Reading the interface of a minibinder for 6-pyruvoyl tetrahydrobiopterin synthase

A tryptophan on one helix of 6-pyruvoyl tetrahydrobiopterin synthase marks the site considered here. Polar and charged side chains share its helix, and nearby lie a short loop and the chain's C-terminus. The binder is a 94-residue protein with three helices and an acidic tail. All structures and binding effects described here are computed estimates, and none has been tested by experiment.

Target sequence: MRSDADSGPHRRARVSRLASFSASHRLHSKSLSNEENLKLFGKCNNPNGHGHNYKVVVTVHGEIDPVTGMVMNLTDLKKYMEEAIMKPLDHKNLDLDVPYFADVVSTTENVAVYIWENLQKYLPAGVLYKVKVYETDNNIVVYKGE

Starting binder sequence: DDEMERMFAQLREFILQLKANGVLSDEEVRNAFAMLEDAERAYYANPDDAREYRRIYRRIMRLFQFLYRKKRAADDDDDDFDDDDDLEDEDEDQ

Here is the predicted structure of the unmutated complex.
């Protein structure tokens, strides 16, 4: 809630940046039998894996700094996304190359959660608003940290 | 540069931020710091223990989740409705 006495330059904005990465994976749960996995995940359970060209939109939300005019330095946001998304995931097999997914099924939902968690290592506290992950144009997940 | 230590630092800053903005009660601040300090103690007591690292990681991620839920509940600004409309343009034209 703003007061009229504080109606100075406390404006807020959302800033989004898109990154893309390619990765392979298999949908397989260690908590299920092989038969259960095949029934549940179908073709996505193929032991040879399959791949996607993921798109990720990272949105931060905060005050526009009255001195710099920025919510966040975009060079820093690019760097954080490189560390949290590109380096760990791009051209990787999610299940074999990313320790997080050794025991977590690499669903689009869990990819979004993974990215959210990694970004906490780099972003200023509390500024991360949303991670939106496109596994395909038609398979999209939004995660907001809840 | 230790990733867990960075996350501890971000959590401390987040708790202080929410305290300063009146989002957390004094009791919630004390409880959040107690959880963070317990995680820090466990981390430094168990170097090179991958199982303990995962347990601590999950605890601090639950603390992040709690803090974000408090922050979102304190904001009257519900961006979810706006997001649905805005984001579809990004998909179709590219």
């Amino acid at each position: 809630m703003r007061s009229d006495a504080d109606s100075g330059p406390h404006r807020r904005a959302r800033v989004s940046r898109l990154a893309s990465f390619s990765a392979s994976h298999r949908l397989h749960s260690k908590s299920l039998s092989n038969e259960e996995n095949l029934k549940l995940f179908g073709k996505c359970n193929n032991p040879n894996g399959h791949g996607h060209n993921y798109k990720v939109v990272v949105t931060v939300h905060g005050e526009i700094d009255p001195v710099t005019g920025m919510v966040m330095n975009l060079t820093d946001l690019k760097k954080y996304m490189e560390e949290a998304i590109m380096k760990p995931l791009d051209h990787k097999n999610l299940d074999l190359d990313v320790p997080y997914f050794a025991d977590v099924v690499s669903t689009t939902e869990n990819v979004a959660v993974y990215i959210w968690e990694n970004l906490q290592k780099y972003l200023p506290a509390g500024v991360l608003y949303k991670v939106k992950v496109y596994e395909t144009d038609n398979n999209i997940v939004v995660y907001k940290g809840e | 540069d230790d990733e867990m230590e960075r996350m501890f630092a971000q959590l401390r800053e987040f708790i202080l931020q929410l305290k300063a903005n009146g989002v957390l009660s004094d009791e919630e601040v004390r409880n959040a710091f107690a959880m963070l300090e317990d995680a820090e103690r466990a981390y430094y007591a168990n170097p090179d223990d991958a199982r303990e690292y995962r347990r601590i990681y999950r605890r601090i991620m639950r603390l992040f989740q709690f803090l974000y839920r408090k922050k979102r509940a304190a904001d009257d600004d519900d961006d979810d409705f706006d997001d649905d409309d805005d984001l579809e343009d990004e998909d179709e034209d590219q």

Binder helix 1 lies against the target's Lys121, Ala125 and Gly126, while helix 3 runs past the target's Trp116, Glu117 and Gln120 toward its C-terminus. Every mutation is in the binder, and each variant is compared with the parent sequence, the best design up to that point.

The predicted outcome of M61Y is a loss of binding to the target. Met61, in helix 3, packs against the target's Glu117, and tyrosine does the same. A salt bridge also appears between binder Asp84 and target Lys132, so the contacts do not explain the loss. The rigid ring may fit less comfortably than flexible methionine.

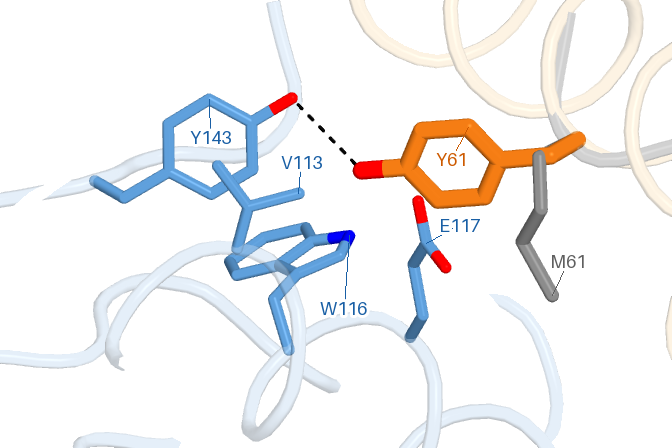
M61Y beside target Val113, Trp116, Glu117 and Tyr143, with the old side chain gray, the new one orange and target residues blue. Dashes in these pictures mark polar contacts in a single prediction; only those that persist from model to model count as bonds in the text.

With R6A, modeled binding comes out weaker than for the parent sequence. Arg6, in helix 1, grazes the target's Lys121 and Tyr122, whereas alanine grazes only Lys121. Arginine's reach, or its charge on an acidic binder, may matter more than these light contacts suggest.

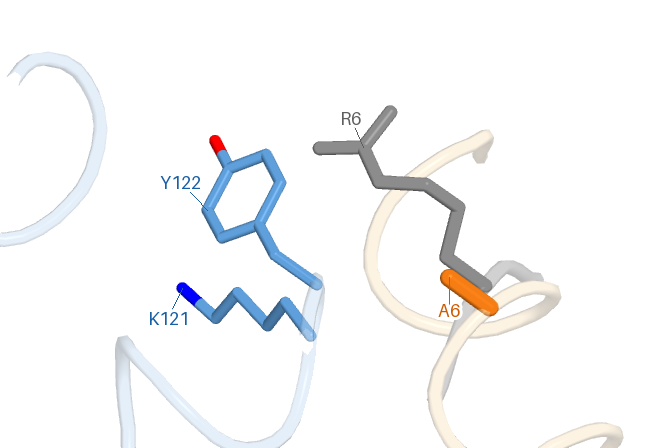
R6A with target Lys121 and Tyr122.

Assuming the binder acquires E90A, the complex is expected to be about as stable as before. Position 90 lies in the tail, where neither glutamate nor alanine keeps steady contact with the target.

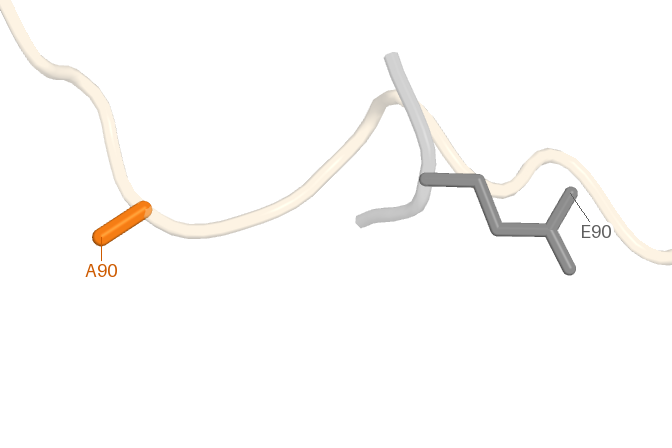
E90A, with the old binder overlaid on the new pose and no target residue close enough to show.

The computed outcome of R72P is a large loss of binding. Arg72, in helix 3, hydrogen-bonds to the backbone of target Leu128, Tyr129 and Lys144 and packs against Tyr129. The proline variant cannot be placed reliably on the target. Proline has no side-chain hydrogen-bond donor and, lacking a backbone NH, probably disturbs the helix too.

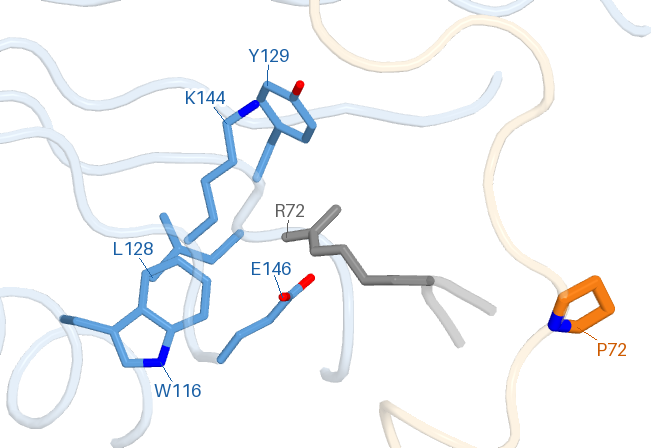
R72P overlaid on the parent's pose, near target Trp116, Leu128, Tyr129, Lys144 and Glu146.

With R72K, predicted binding is weaker than for the parent sequence. Lysine keeps the positive charge but loses the backbone hydrogen bonds, resting instead against the target's Glu146. Charge alone appears insufficient: arginine's broad guanidinium group can donate to several carbonyls at once, in a geometry lysine cannot copy.

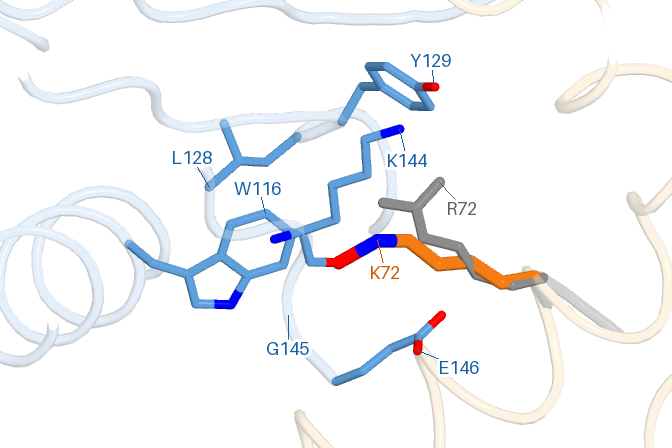
R72K among target Trp116, Leu128, Tyr129 and Lys144 to Glu146.

If the binder acquires Y68F, R69H and R72K together, the modeled complex becomes far less stable. In the parent, Tyr68 packs against target Trp116, Gln120 and Gly126 and hydrogen-bonds to Gln120, while Arg69 touches target Glu146. The variant has no dependable pose. R72K alone does less harm, which suggests that removing the tyrosine hydroxyl, shortening residue 69, or both add to the damage.

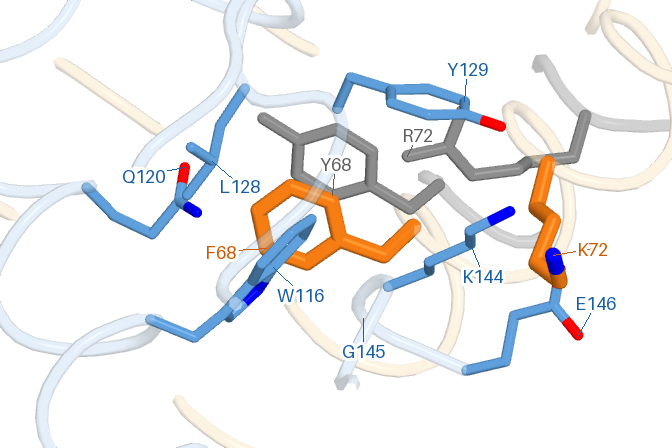
Y68F and R72K overlaid on the parent's pose, near target Trp116, Gln120, Leu128, Tyr129 and Lys144.

The predicted outcome of M7V, Q10E and D91E is a large loss of binding. In helix 1, Met7 packs against target Lys121 and Gln10 skims the target's Gln120 and Tyr122 to Ala125; Asp91, in the tail, has no lasting contact. The variant's placement is uncertain. Valine is shorter and less suited to a helix, and glutamate may put a charge near backbone carbonyls, but these effects cannot be separated.

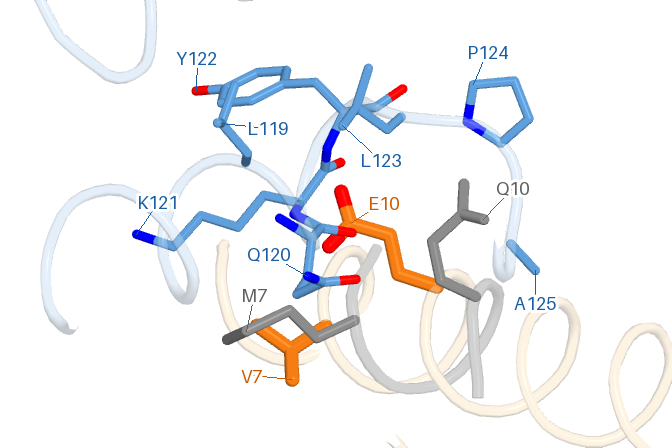
Q10E and M7V overlaid on the parent's pose, along target Leu119 to Ala125.

With D82S, computed binding comes out about equal to that of the parent sequence. Neither aspartate nor serine at this tail position holds on to the target in these models.

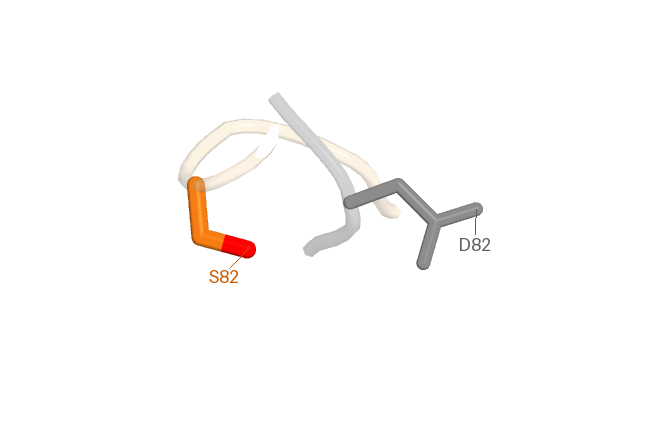
D82S, with the old binder overlaid on the new pose and no target residue in range.

Assuming the binder acquires E3G, F14W and K71Q, the complex is predicted to be more stable. Gly3, near the N-terminus, gives up the salt bridge between Glu3 and target Lys121. In helix 1, Phe14 covers target Gly126, and the larger tryptophan covers Ala125 as well. In helix 3, Lys71 sits near the like-charged target Arg12, whereas neutral glutamine hydrogen-bonds to the Gly126 backbone.

The pose also shifts. Binder Arg6 now packs against target Tyr122, Met7 reaches Gln120, and Tyr68 bonds to the Gly126 backbone, while Glu13 leaves Ala125. Broader coverage of the loop and relief of repulsion are both plausible causes, though no single mutation can be credited. All three enter the parent sequence.

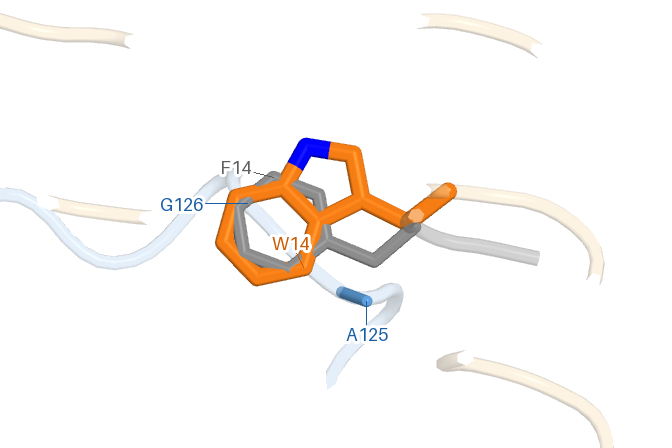
F14W with target Ala125 and Gly126.

The modeled outcome of Q65R is a gain in binding. Gln65, in helix 3, touches the target's Glu146 and hydrogen-bonds to its backbone. Arginine instead packs against target Trp116 and Gly145 and forms a salt bridge with Glu117, and binder Phe64 also comes to rest on Trp116. An aromatic ring beside an acid probably suits arginine, whose long side chain can lie along one while pairing with the other. Q65R is carried forward.

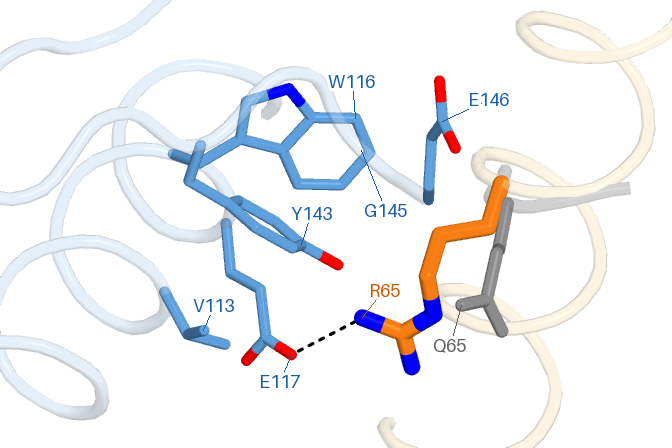
Q65R among target Val113, Trp116, Glu117, Tyr143, Gly145 and Glu146.

With F81L, predicted binding is about level with that of the parent sequence. Phe81, in the tail, has no steady partner, and leucine only brushes target Arg14. A salt bridge appears between binder Asp75 and target Arg12 without evident benefit, and the parent is retained.

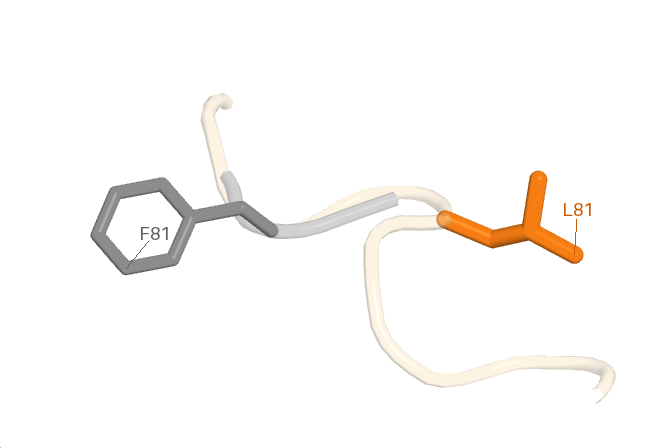
F81L, with the old binder overlaid on the new pose and no target residue near enough to draw.

Should the binder acquire Y68R, the complex is expected to be much less stable. Tyr68 by now packs against target Trp116, Gln120, Gly126 and Leu128, hydrogen-bonding to Gln120 and the backbone of Gly126 and Leu128. Arginine still touches Trp116 but turns toward Gly145 and the backbone of Tyr129 and Lys144. The pose shifts: binder Gln10 gains a bond to the target's Leu123 backbone, but Arg6 loses its bond to Tyr122, Met7 leaves Gln120 and Arg65 leaves Trp116. The tyrosine's ring and hydroxyl seem to hold the whole interface in register.

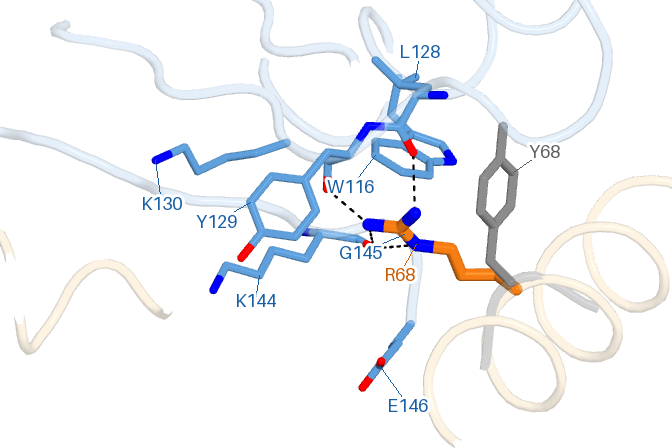
Y68R near target Trp116, Leu128 to Lys130 and Lys144 to Glu146.

The computed outcome of E88D is no real change in binding. The mutation shortens a tail side chain while keeping its charge, and neither form stays in touch with the target.

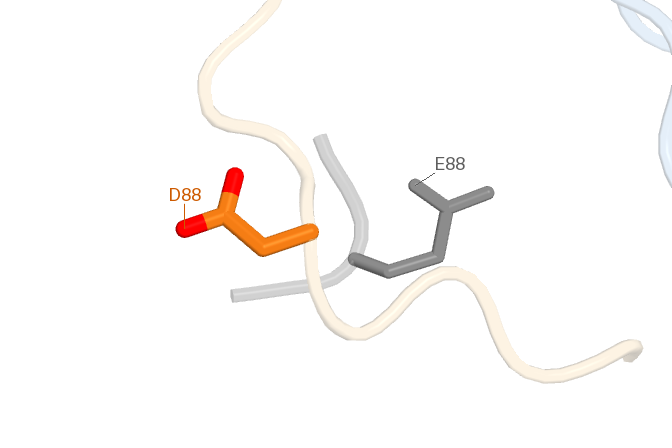
E88D, with the old binder overlaid on the new pose and no target residue within reach.

With Q10N, A42I and D75L, modeled binding comes out far weaker than for the parent sequence. Gln10 hydrogen-bonds to the backbone of target Ala125, whereas the shorter asparagine bonds to that of Gln120. Position 42, in helix 2, stays clear of the target. Asp75, in helix 3, grazes target Arg12 and His61, and leucine packs against Arg12. The pose moves, breaking the bonds from binder Arg6 to target Tyr122 and from binder Tyr68 to target Gly126. Asparagine may pull helix 1 out of place, but the other mutations could contribute.

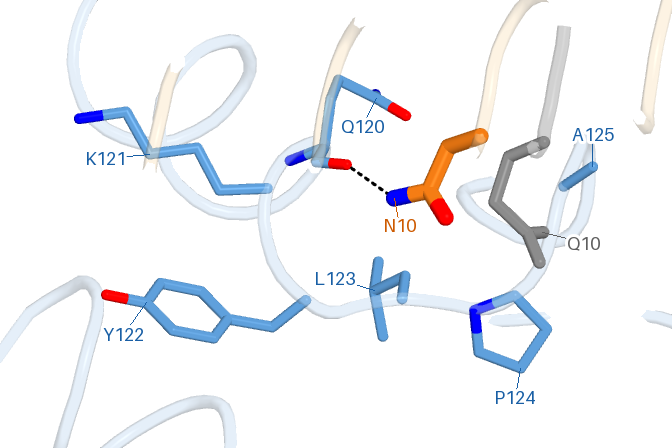
Q10N along target Gln120 to Ala125.

Assuming the binder acquires F64R, D75S and F81L, the predicted complex is far less stable. Phe64, in helix 3, packs against target Trp116 and Gln120, while positions 75 and 81 have little contact. No trustworthy pose emerges. Since F81L alone changes little, exchanging the packed ring for a charge is a likely cause, although D75S cannot be excluded.

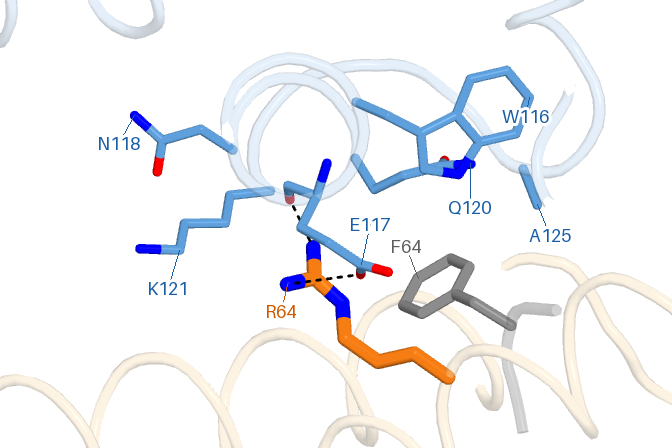
F64R overlaid on the parent's pose, near target Trp116, Glu117, Asn118, Gln120, Lys121 and Ala125.

The predicted outcome of E92A is essentially unchanged binding. Near the tip of the tail, neither glutamate nor alanine finds a lasting partner on the target.

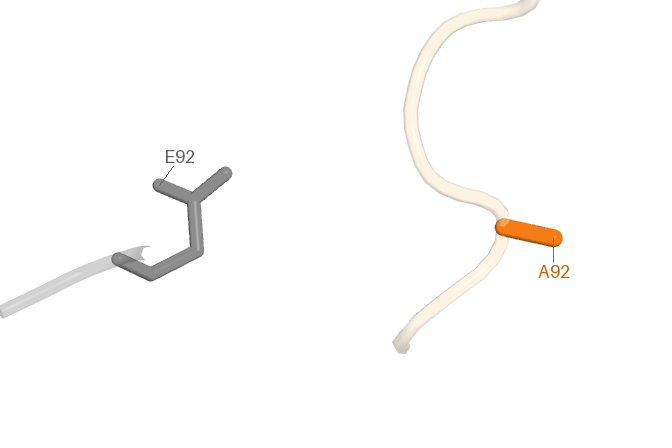
E92A, with the old binder overlaid on the new pose and no target residue nearby.

The best design overall carries E3G, F14W, Q65R and K71Q. It is predicted to bind far better than the starting design, and its interface is modeled with confidence.

Final binder sequence: DDGMERMFAQLREWILQLKANGVLSDEEVRNAFAMLEDAERAYYANPDDAREYRRIYRRIMRLFRFLYRKQRAADDDDDDFDDDDDLEDEDEDQ

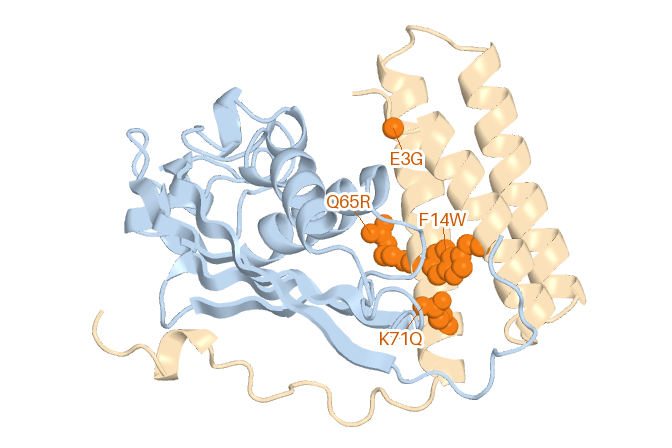
The final complex, with the target pale blue, the binder pale orange and side chains that differ from the start as orange spheres.

The predictions favor a binder that packs around the target's Trp116 and Gln120 and hydrogen-bonds to its exposed backbone. Helix 3 supplies the center: tyrosine at 68, probably an aromatic ring at 64, methionine rather than tyrosine at 61, arginine at 65 to span target Trp116 and Glu117, and arginine at 72 to reach the target backbone at Lys144. Tryptophan at 14 and neutral glutamine at 71 appear to suit the target's Ala125 and Gly126, though they are supported only as part of a group. Helix 1 is best left with Arg6 and, less certainly, Met7 and Gln10.

The predictions disfavor proline or lysine at binder position 72, arginine at 68 and probably 64, and shortened side chains on the contact face of helix 1. Single mutations in the acidic tail make little computed difference, even though its Asp82 and Asp83 pair with target Lys130 and Arg14 in the final model.